The target was a WXG100 family type VII secretion target protein from Pseudonocardiaceae, or possibly one domain of it: MSGMQVSAEAIGGSAKEILGTGDSLTGEIAAFRSQVEALTGAFGADELGSALGTIYQIVSEAAFESFEDNADGLAEIGTTLQGMADEYTAVEAANQQSLQQVMGELA

The starting binder was a helical miniprotein of 93 residues: GKEEFKEVFKEIFRKRFPDYPGLDELVKMILSYIEDGSFNFESLIELYEFIRKNNPGDENKRILALIILMFLLYNLDDEIRDSLIDILISAVN

Co-folded model of the target and the binder:
């Protein structure tokens, strides 16, 4: 899966990307959780492989709680920025200045 | 801490994938992302593409699982991560 620009459309686009990224991140996190679960058992049964596999199982739920909390927070921020962008549409949204990146997508 | 995390996984990659083509470059990419604070979903996609291009095959699942474990550990609270790293250090020869 796979790449953000700053440009004249980026303020309005950044708000939409942040809003879409929040909702999209929830779906991507669920797909990533499926991929992580599908790799359970990839470490083998030797002493090191068993330690890796045990830790993999322990950390999956904790890490996904963190990812899901971050995605929920991003969706709230995106909703706020969409409201601001709606006020600045057409006049100000075209002028972008920052190299702002929000983590996009992954499987 | 961070150095122990990096060192234990360097050793794990070496032990489990000694003949993986491009292993040294892959490990350098991951450690650079960790050092720079850029080990995120975008970096994970880049690592996946590197694996896919360099080694189509079943071993890619095994090495991907290890990279994902690093990513999950990287995203935990420092104290929890350090405790789990100590367990891994004990399990590595």
């Amino acid at each position: 899966m796979s790449g953000m620009q700053v440009s004249a459309e980026a303020i309005g686009g950044s708000a939409k990307e942040i809003l879409g990224t929040g909702d999209s991140l929830t779906g991507e996190i669920a797909a990533f959780r499926s991929q992580v679960e599908a790799l359970t058992g990839a470490f083998g049964a030797d002493e090191l492989g068993s330690a890796l596999g045990t830790i993999y199982q322990i950390v999956s739920e904790a890490a996904f709680e963190s990812f899901e909390d971050n995605a929920d927070g991003l969706a709230e921020i995106g909703t706020t920025l969409q409201g601001m962008a709606d006020e600045y549409t057409a006049v100000e949204a075209a002028n972008q200045q920052s190299l702002q990146q929000v983590m996009g997508e992954l499987a | 801490g961070k150095e122990e995390f990096k060192e234990v996984f360097k050793e794990i990659f070496r032990k489990r994938f000694p003949d993986y083509p491009g292993l040294d470059e892959l490990v350098k990419m991951i450690l650079s992302y960790i050092e720079d604070g850029s080990f995120n979903f975008e970096s994970l996609i880049e690592l996946y593409e590197f694996i896919r291009k360099n080694n189509p095959g079943d071993e890619n699942k095994r090495i991907l699982a290890l990279i994902i474990l690093m990513f999950l550990l990287y995203n935990l609270d420092d104290e929890i991560r350090d405790s789990l790293i100590d367990i891994l250090i004990s399990a590595v020869n």

The site was a largely hydrophobic surface on two target helices, one bearing Phe32 and Leu39, the other Leu52, Ile55, Val59 and Phe67. Between them ran a loop containing Phe43 and Asp46. The binder laid its fourth helix across this surface, flanked by its first, third and fifth. All structures and binding effects described here were computed rather than measured, and may be mistaken. Each design was made from, and compared with, the best one so far, called the parent.

The first design swapped phenylalanine 41 to leucine, glutamate 42 to aspartate, lysine 61 to valine and phenylalanine 71 to isoleucine. It ranked lower, and no reliable complex was modelled. In the parent, both phenylalanines had rested against target Phe32, and Lys61 against target Leu39. Smaller side chains may have left that surface poorly covered, although no single swap could be blamed.

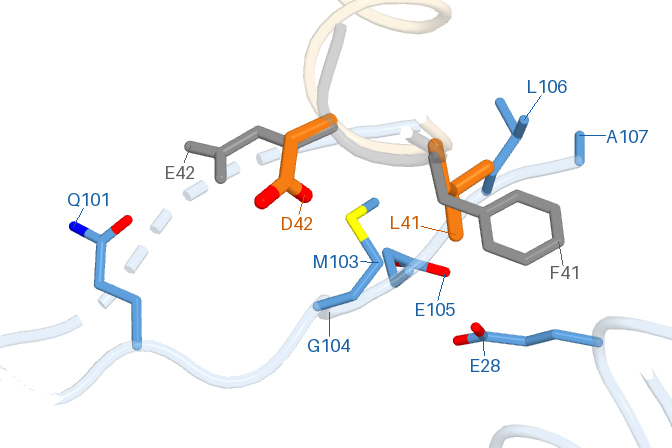
Phenylalanine 41 to leucine and glutamate 42 to aspartate near target Glu28 and Leu106, with old side chains gray, new ones orange and target residues blue. Throughout, dashed lines are the polar contacts of just the one model drawn; the discussion ignores those that don't recur across predictions.

Swapping arginine 62 to glutamate gave a design predicted to bind more tightly, and it became the parent. The arginine had only grazed target Ala42, whereas the glutamate lay against both Ala42 and Phe43. It formed no salt bridge, so its shorter side chain may simply have fitted better beside the target loop.

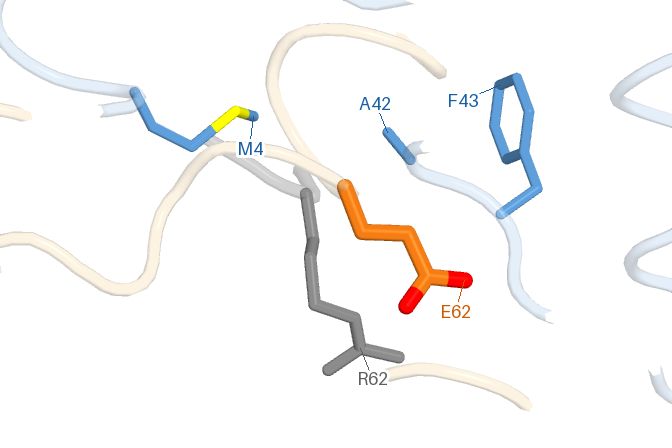
Arginine 62 to glutamate, beside target Ala42 and Phe43.

With arginine 16 changed to methionine, alanine 65 to tyrosine and isoleucine 68 to leucine, the ranking fell steeply and the binder could not be placed with confidence. Arg16 had formed a salt bridge with target Asp46 and a hydrogen bond to the Phe43 backbone, neither of which a methionine side chain could replace. A tyrosine may also have crowded the space Ala65 had occupied against target Leu39 and Phe43.

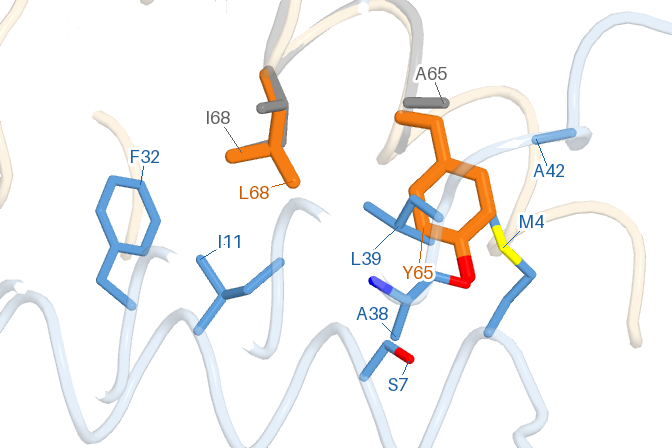
Alanine 65 to tyrosine and isoleucine 68 to leucine, with target Phe32, Leu39 and Ala42.

The next design combined glutamate 62 to aspartate, isoleucine 63 to arginine and isoleucine 87 to phenylalanine. It ranked far lower, without a dependable binding mode. Aspartate kept the charge but had less reach toward target Ala42 and Phe43, while phenylalanine added bulk where Ile87 had met target Ile55. Ile63 had made no consistent contact, so a charge there might instead have disturbed the binder's fold.

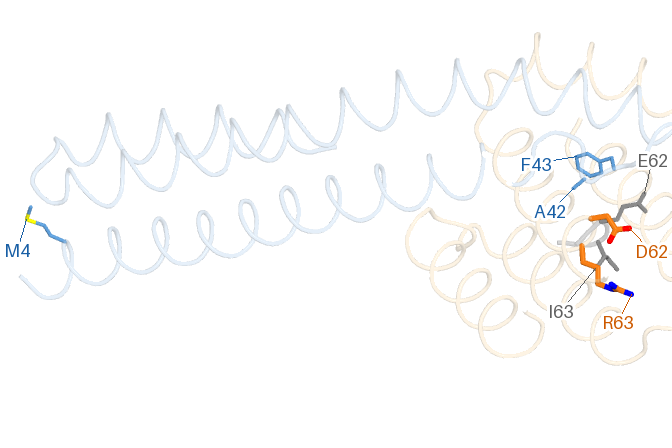
Glutamate 62 to aspartate and isoleucine 63 to arginine, near target Ala42 and Phe43.

Much weaker binding was predicted for phenylalanine 41 to serine, lysine 61 to phenylalanine, isoleucine 68 to glutamate and leucine 76 to methionine together. The placement was too uncertain for new contacts to be read. Ile68 had touched target Phe32, Val36 and Tyr56, a costly setting in which to bury a charge, and serine offered little to replace the ring of Phe41 against Phe32.

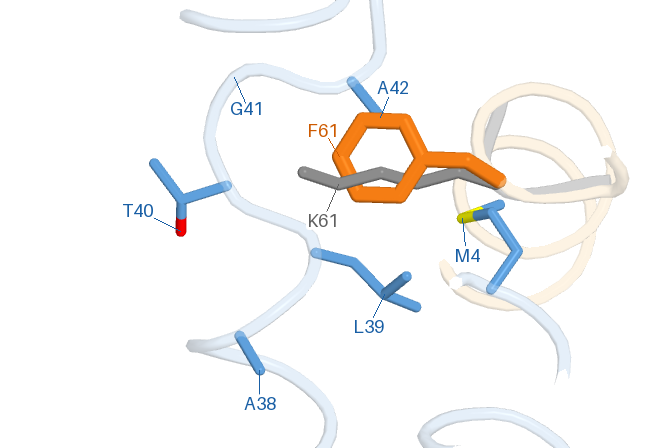
Lysine 61 to phenylalanine, near target Ala38, Leu39 and Ala42.

Another design swapped lysine 6 to methionine, phenylalanine 39 to leucine, isoleucine 51 to valine and isoleucine 63 to leucine. It ranked higher and replaced the parent. Of the new side chains, only the binder's Leu39 engaged the target, reaching Phe67 where the phenylalanine had not. Binder Leu44 also gained Phe67, and Phe41 spread onto target Glu28 and Ile29, while Ile68 and Phe71 left Phe32. This end of the interface seemed to have settled more favorably, though the credit belonged to the swaps as a group.

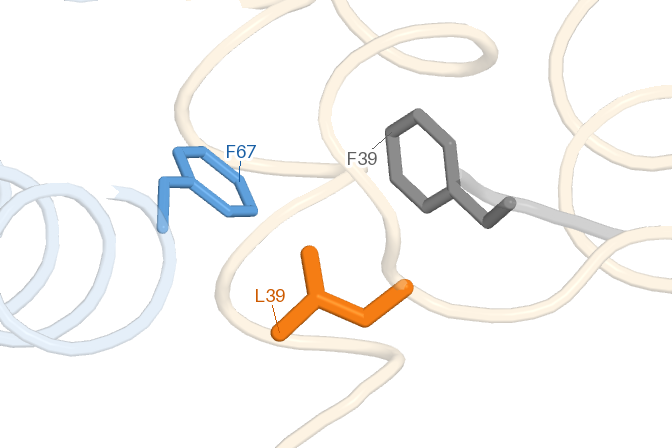
Phenylalanine 39 to leucine, beside target Phe67.

Isoleucine 85 to threonine left the ranking essentially unchanged, and the parent was kept. Neither side chain held a contact with the target, which probably explained why a more polar residue was tolerated.

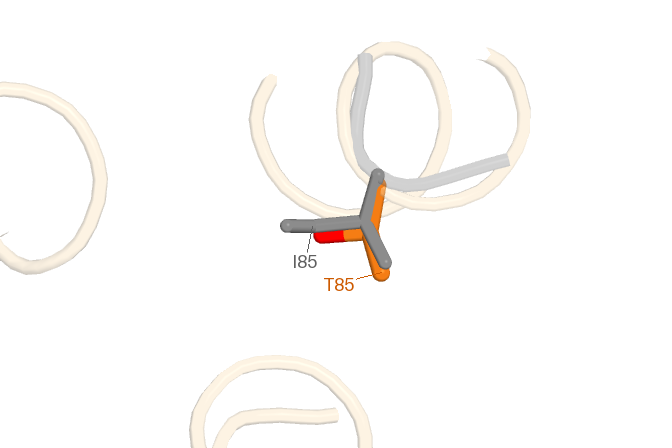
Isoleucine 85 to threonine, with no target residue near enough to be drawn.

When leucine 64 was swapped to lysine, the binder was predicted to bind more weakly. The leucine had brushed target Leu39, and the lysine lost even that. Farther away, binder Arg16 gave up its hydrogen bond to target Phe43, and binder Leu39 separated from Phe67. A charge at this hydrophobic margin may have unsettled the wider interface.

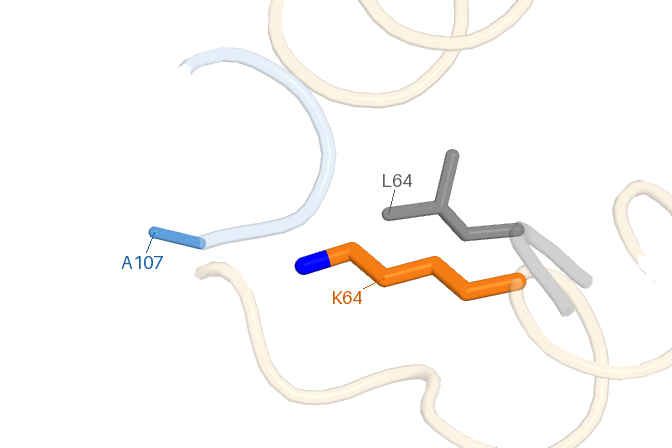
Leucine 64 to lysine, near target Ala107.

A design carrying phenylalanine 41 to alanine, tyrosine 48 to valine, alanine 65 to lysine and leucine 84 to valine ranked far lower. Phe41 had spanned target Leu25, Glu28, Ile29, Phe32 and Phe67, and binder Tyr48 had leaned on Phe32. Their small replacements reached none of these, and the binder moved. Lys65 added hydrogen bonds to the target backbone at Leu39 and Gly41, and Val84 picked up target Val59, but these gains apparently could not offset the lost aromatic contacts.

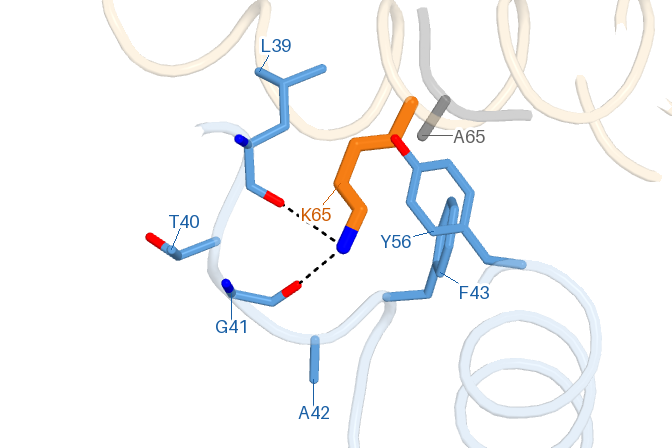
Alanine 65 to lysine, among target Leu39, Gly41, Phe43 and Tyr56.

On its own, leucine 72 to valine caused a large drop in predicted binding. The leucine had sat against target Val59, Ser60 and Ala63, and the shorter valine no longer reached Ser60. Binder Leu39 also lost target Phe67. Valine branches close to the backbone and is less suited to helices, so both reach and shape may have mattered.

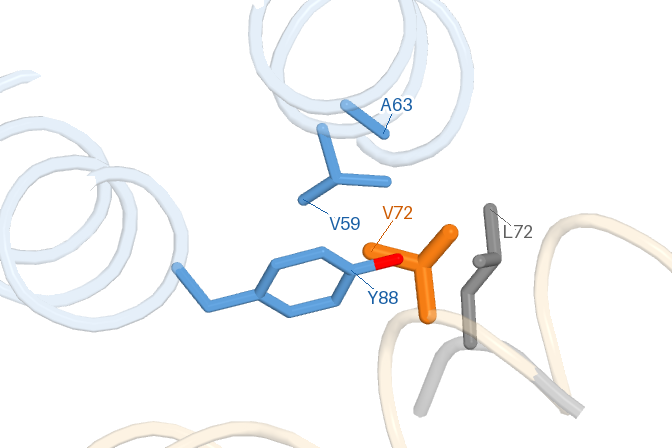
Leucine 72 to valine, facing target Val59 and Ala63.

Glutamate 62 to alanine, leucine 72 to methionine and isoleucine 87 to leucine together ranked much lower. Methionine touched more of the target than leucine had, adding Val36 and Tyr56. However, Ala62 kept only faint contact with target Ala42 and Phe43, as did Leu87 with Ile55. The binder sat differently, and its Leu39, Phe41 and Leu44 all left target Phe67. Extra contact at one position evidently did not ensure a better overall fit.

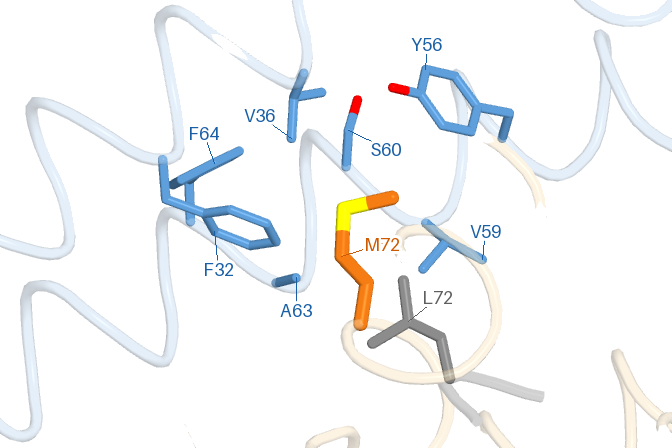
Leucine 72 to methionine, among target Val36, Tyr56, Val59, Ser60 and Ala63.

Weaker binding was predicted for tyrosine 48 to isoleucine. The tyrosine ring had met target Phe32, whereas isoleucine only skimmed Gln35. The binder slid, losing the hydrogen bond from Arg16 to target Phe43 and the contact between Phe41 and target Leu25, which suggested that the tyrosine had helped to position it.

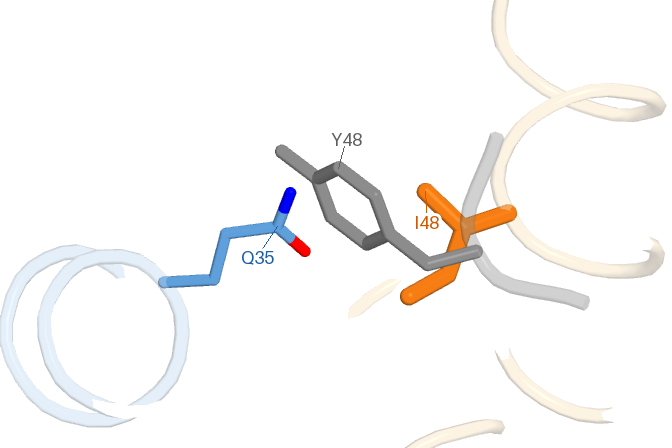
Tyrosine 48 to isoleucine, near target Gln35.

Swapping lysine 61 to leucine, isoleucine 67 to valine and leucine 84 to tyrosine raised the ranking, and this design became the parent. Leu61 kept the contact with target Leu39 while removing a charge beside it, and the binder's Val67, like the isoleucine before it, stayed clear of the target. Tyr84 retained target Ile55 and extended to Val59. Better hydrophobic coverage was a plausible cause, but the swaps were not separated, and Val84 had reached the same residues in a design that fared badly.

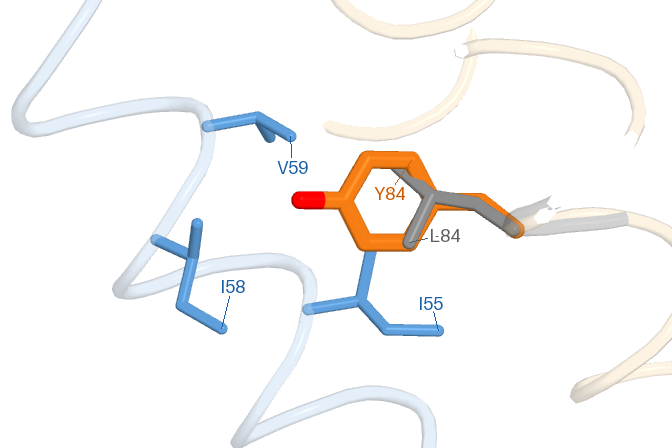
Leucine 84 to tyrosine, beside target Ile55, Ile58 and Val59.

The combination of phenylalanine 41 to histidine, glutamate 42 to proline, tyrosine 48 to tryptophan and isoleucine 87 to leucine was predicted to bind far more weakly. The smaller, more polar histidine kept target Ile29 and Phe67 but lost Leu25, Glu28 and Phe32. Tryptophan held Phe32 and added target Gln35 and Leu39, yet the binder was displaced and Leu87 hardly met target Ile55. Proline, which made no contact, may have strained the third helix.

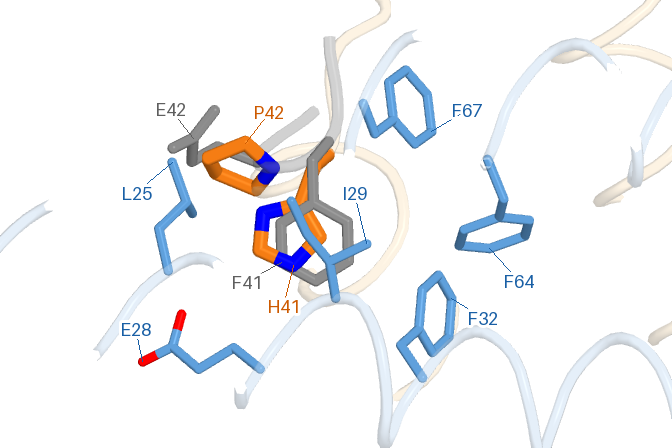
Phenylalanine 41 to histidine and glutamate 42 to proline, with target Leu25, Ile29, Phe32 and Phe67.

A design with lysine 15 to asparagine, arginine 16 to tyrosine and leucine 72 to glutamine ranked far below the parent. Asn15 made firmer contact with target Leu48. Tyr16 still hydrogen bonded to the target's Phe43 backbone and now touched Leu52, but the salt bridge to Asp46 was gone. Gln72 gained a hydrogen bond to target Ser60 at the price of putting a polar group beside Val59. The binder changed position, and the new contacts seemed a poor trade for the ion pair and the leucine.

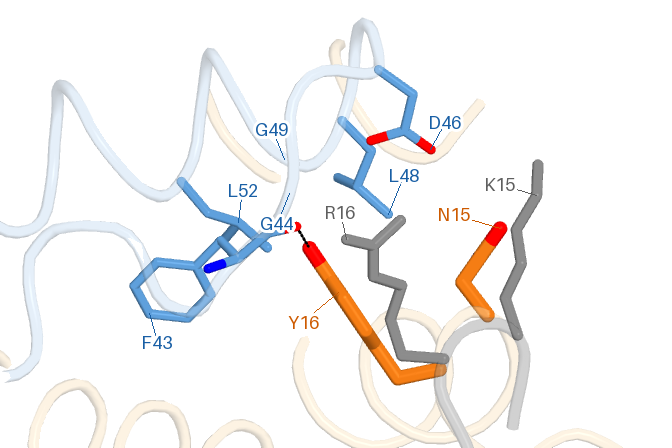
Arginine 16 to tyrosine and lysine 15 to asparagine, with target Phe43, Asp46, Leu48 and Leu52.

Tyrosine 48 to leucine lowered the ranking. Leucine lost target Phe32 and found no lasting substitute. As with isoleucine, the binder moved and the hydrogen bond from Arg16 to target Phe43 broke, while Phe41 withdrew from target Leu25 and Ile29. Hydrophobicity alone therefore appeared insufficient at this position.

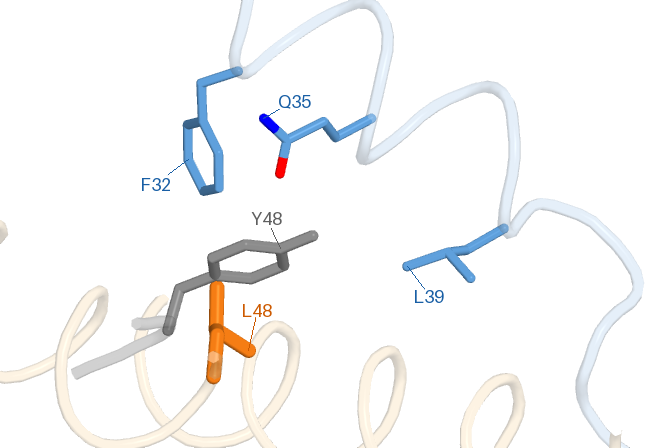
Tyrosine 48 to leucine, near target Phe32, Gln35 and Leu39.

The best design overall was the one that introduced Leu61, Val67 and Tyr84, having inherited Met6, Leu39, Val51, Glu62 and Leu63. It ranked far above the starting binder, with a confidently predicted interface. Its sequence was: GKEEFMEVFKEIFRKRFPDYPGLDELVKMILSYIEDGSLNFESLIELYEFVRKNNPGDENLELLALVILMFLLYNLDDEIRDSYIDILISAVN

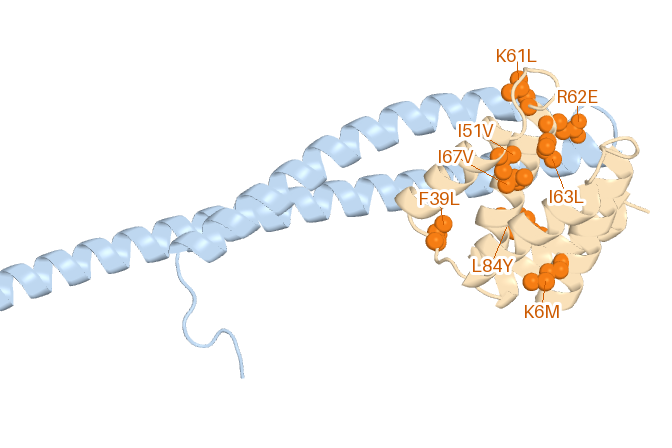
The whole final complex, with the target pale blue, the binder pale orange and side chains that differ from the start as orange spheres.

Taken together, the predictions favored a closely fitted hydrophobic face with a polar anchor at the target loop. Around target Phe32 and Phe67, they favored the binder's aromatic Phe41 and Tyr48, supported by Leu39 and Leu44. On the fourth helix, Leu61, Leu64 and the small Ala65 covered target Leu39, Ile68 and Leu69 met Tyr56, and Leu72 fitted against Val59 and Ser60. From the fifth, Tyr84, Ile87 and Leu88 gathered around target Ile55. At the loop, Arg16 paired with target Asp46, and glutamate was preferred to arginine at binder position 62.

The clearest things to avoid, each shown by a single swap, were isoleucine or leucine at binder position 48, lysine at 64 and valine at 72. Every replacement of Phe41, Arg16, Ala65, Ile68 or Ile87 also ranked lower, although always alongside other swaps. Added contacts or hydrogen bonds did not rescue designs that displaced the binder, and the predictions favored keeping both the aromatic patch and the loop engaged at once.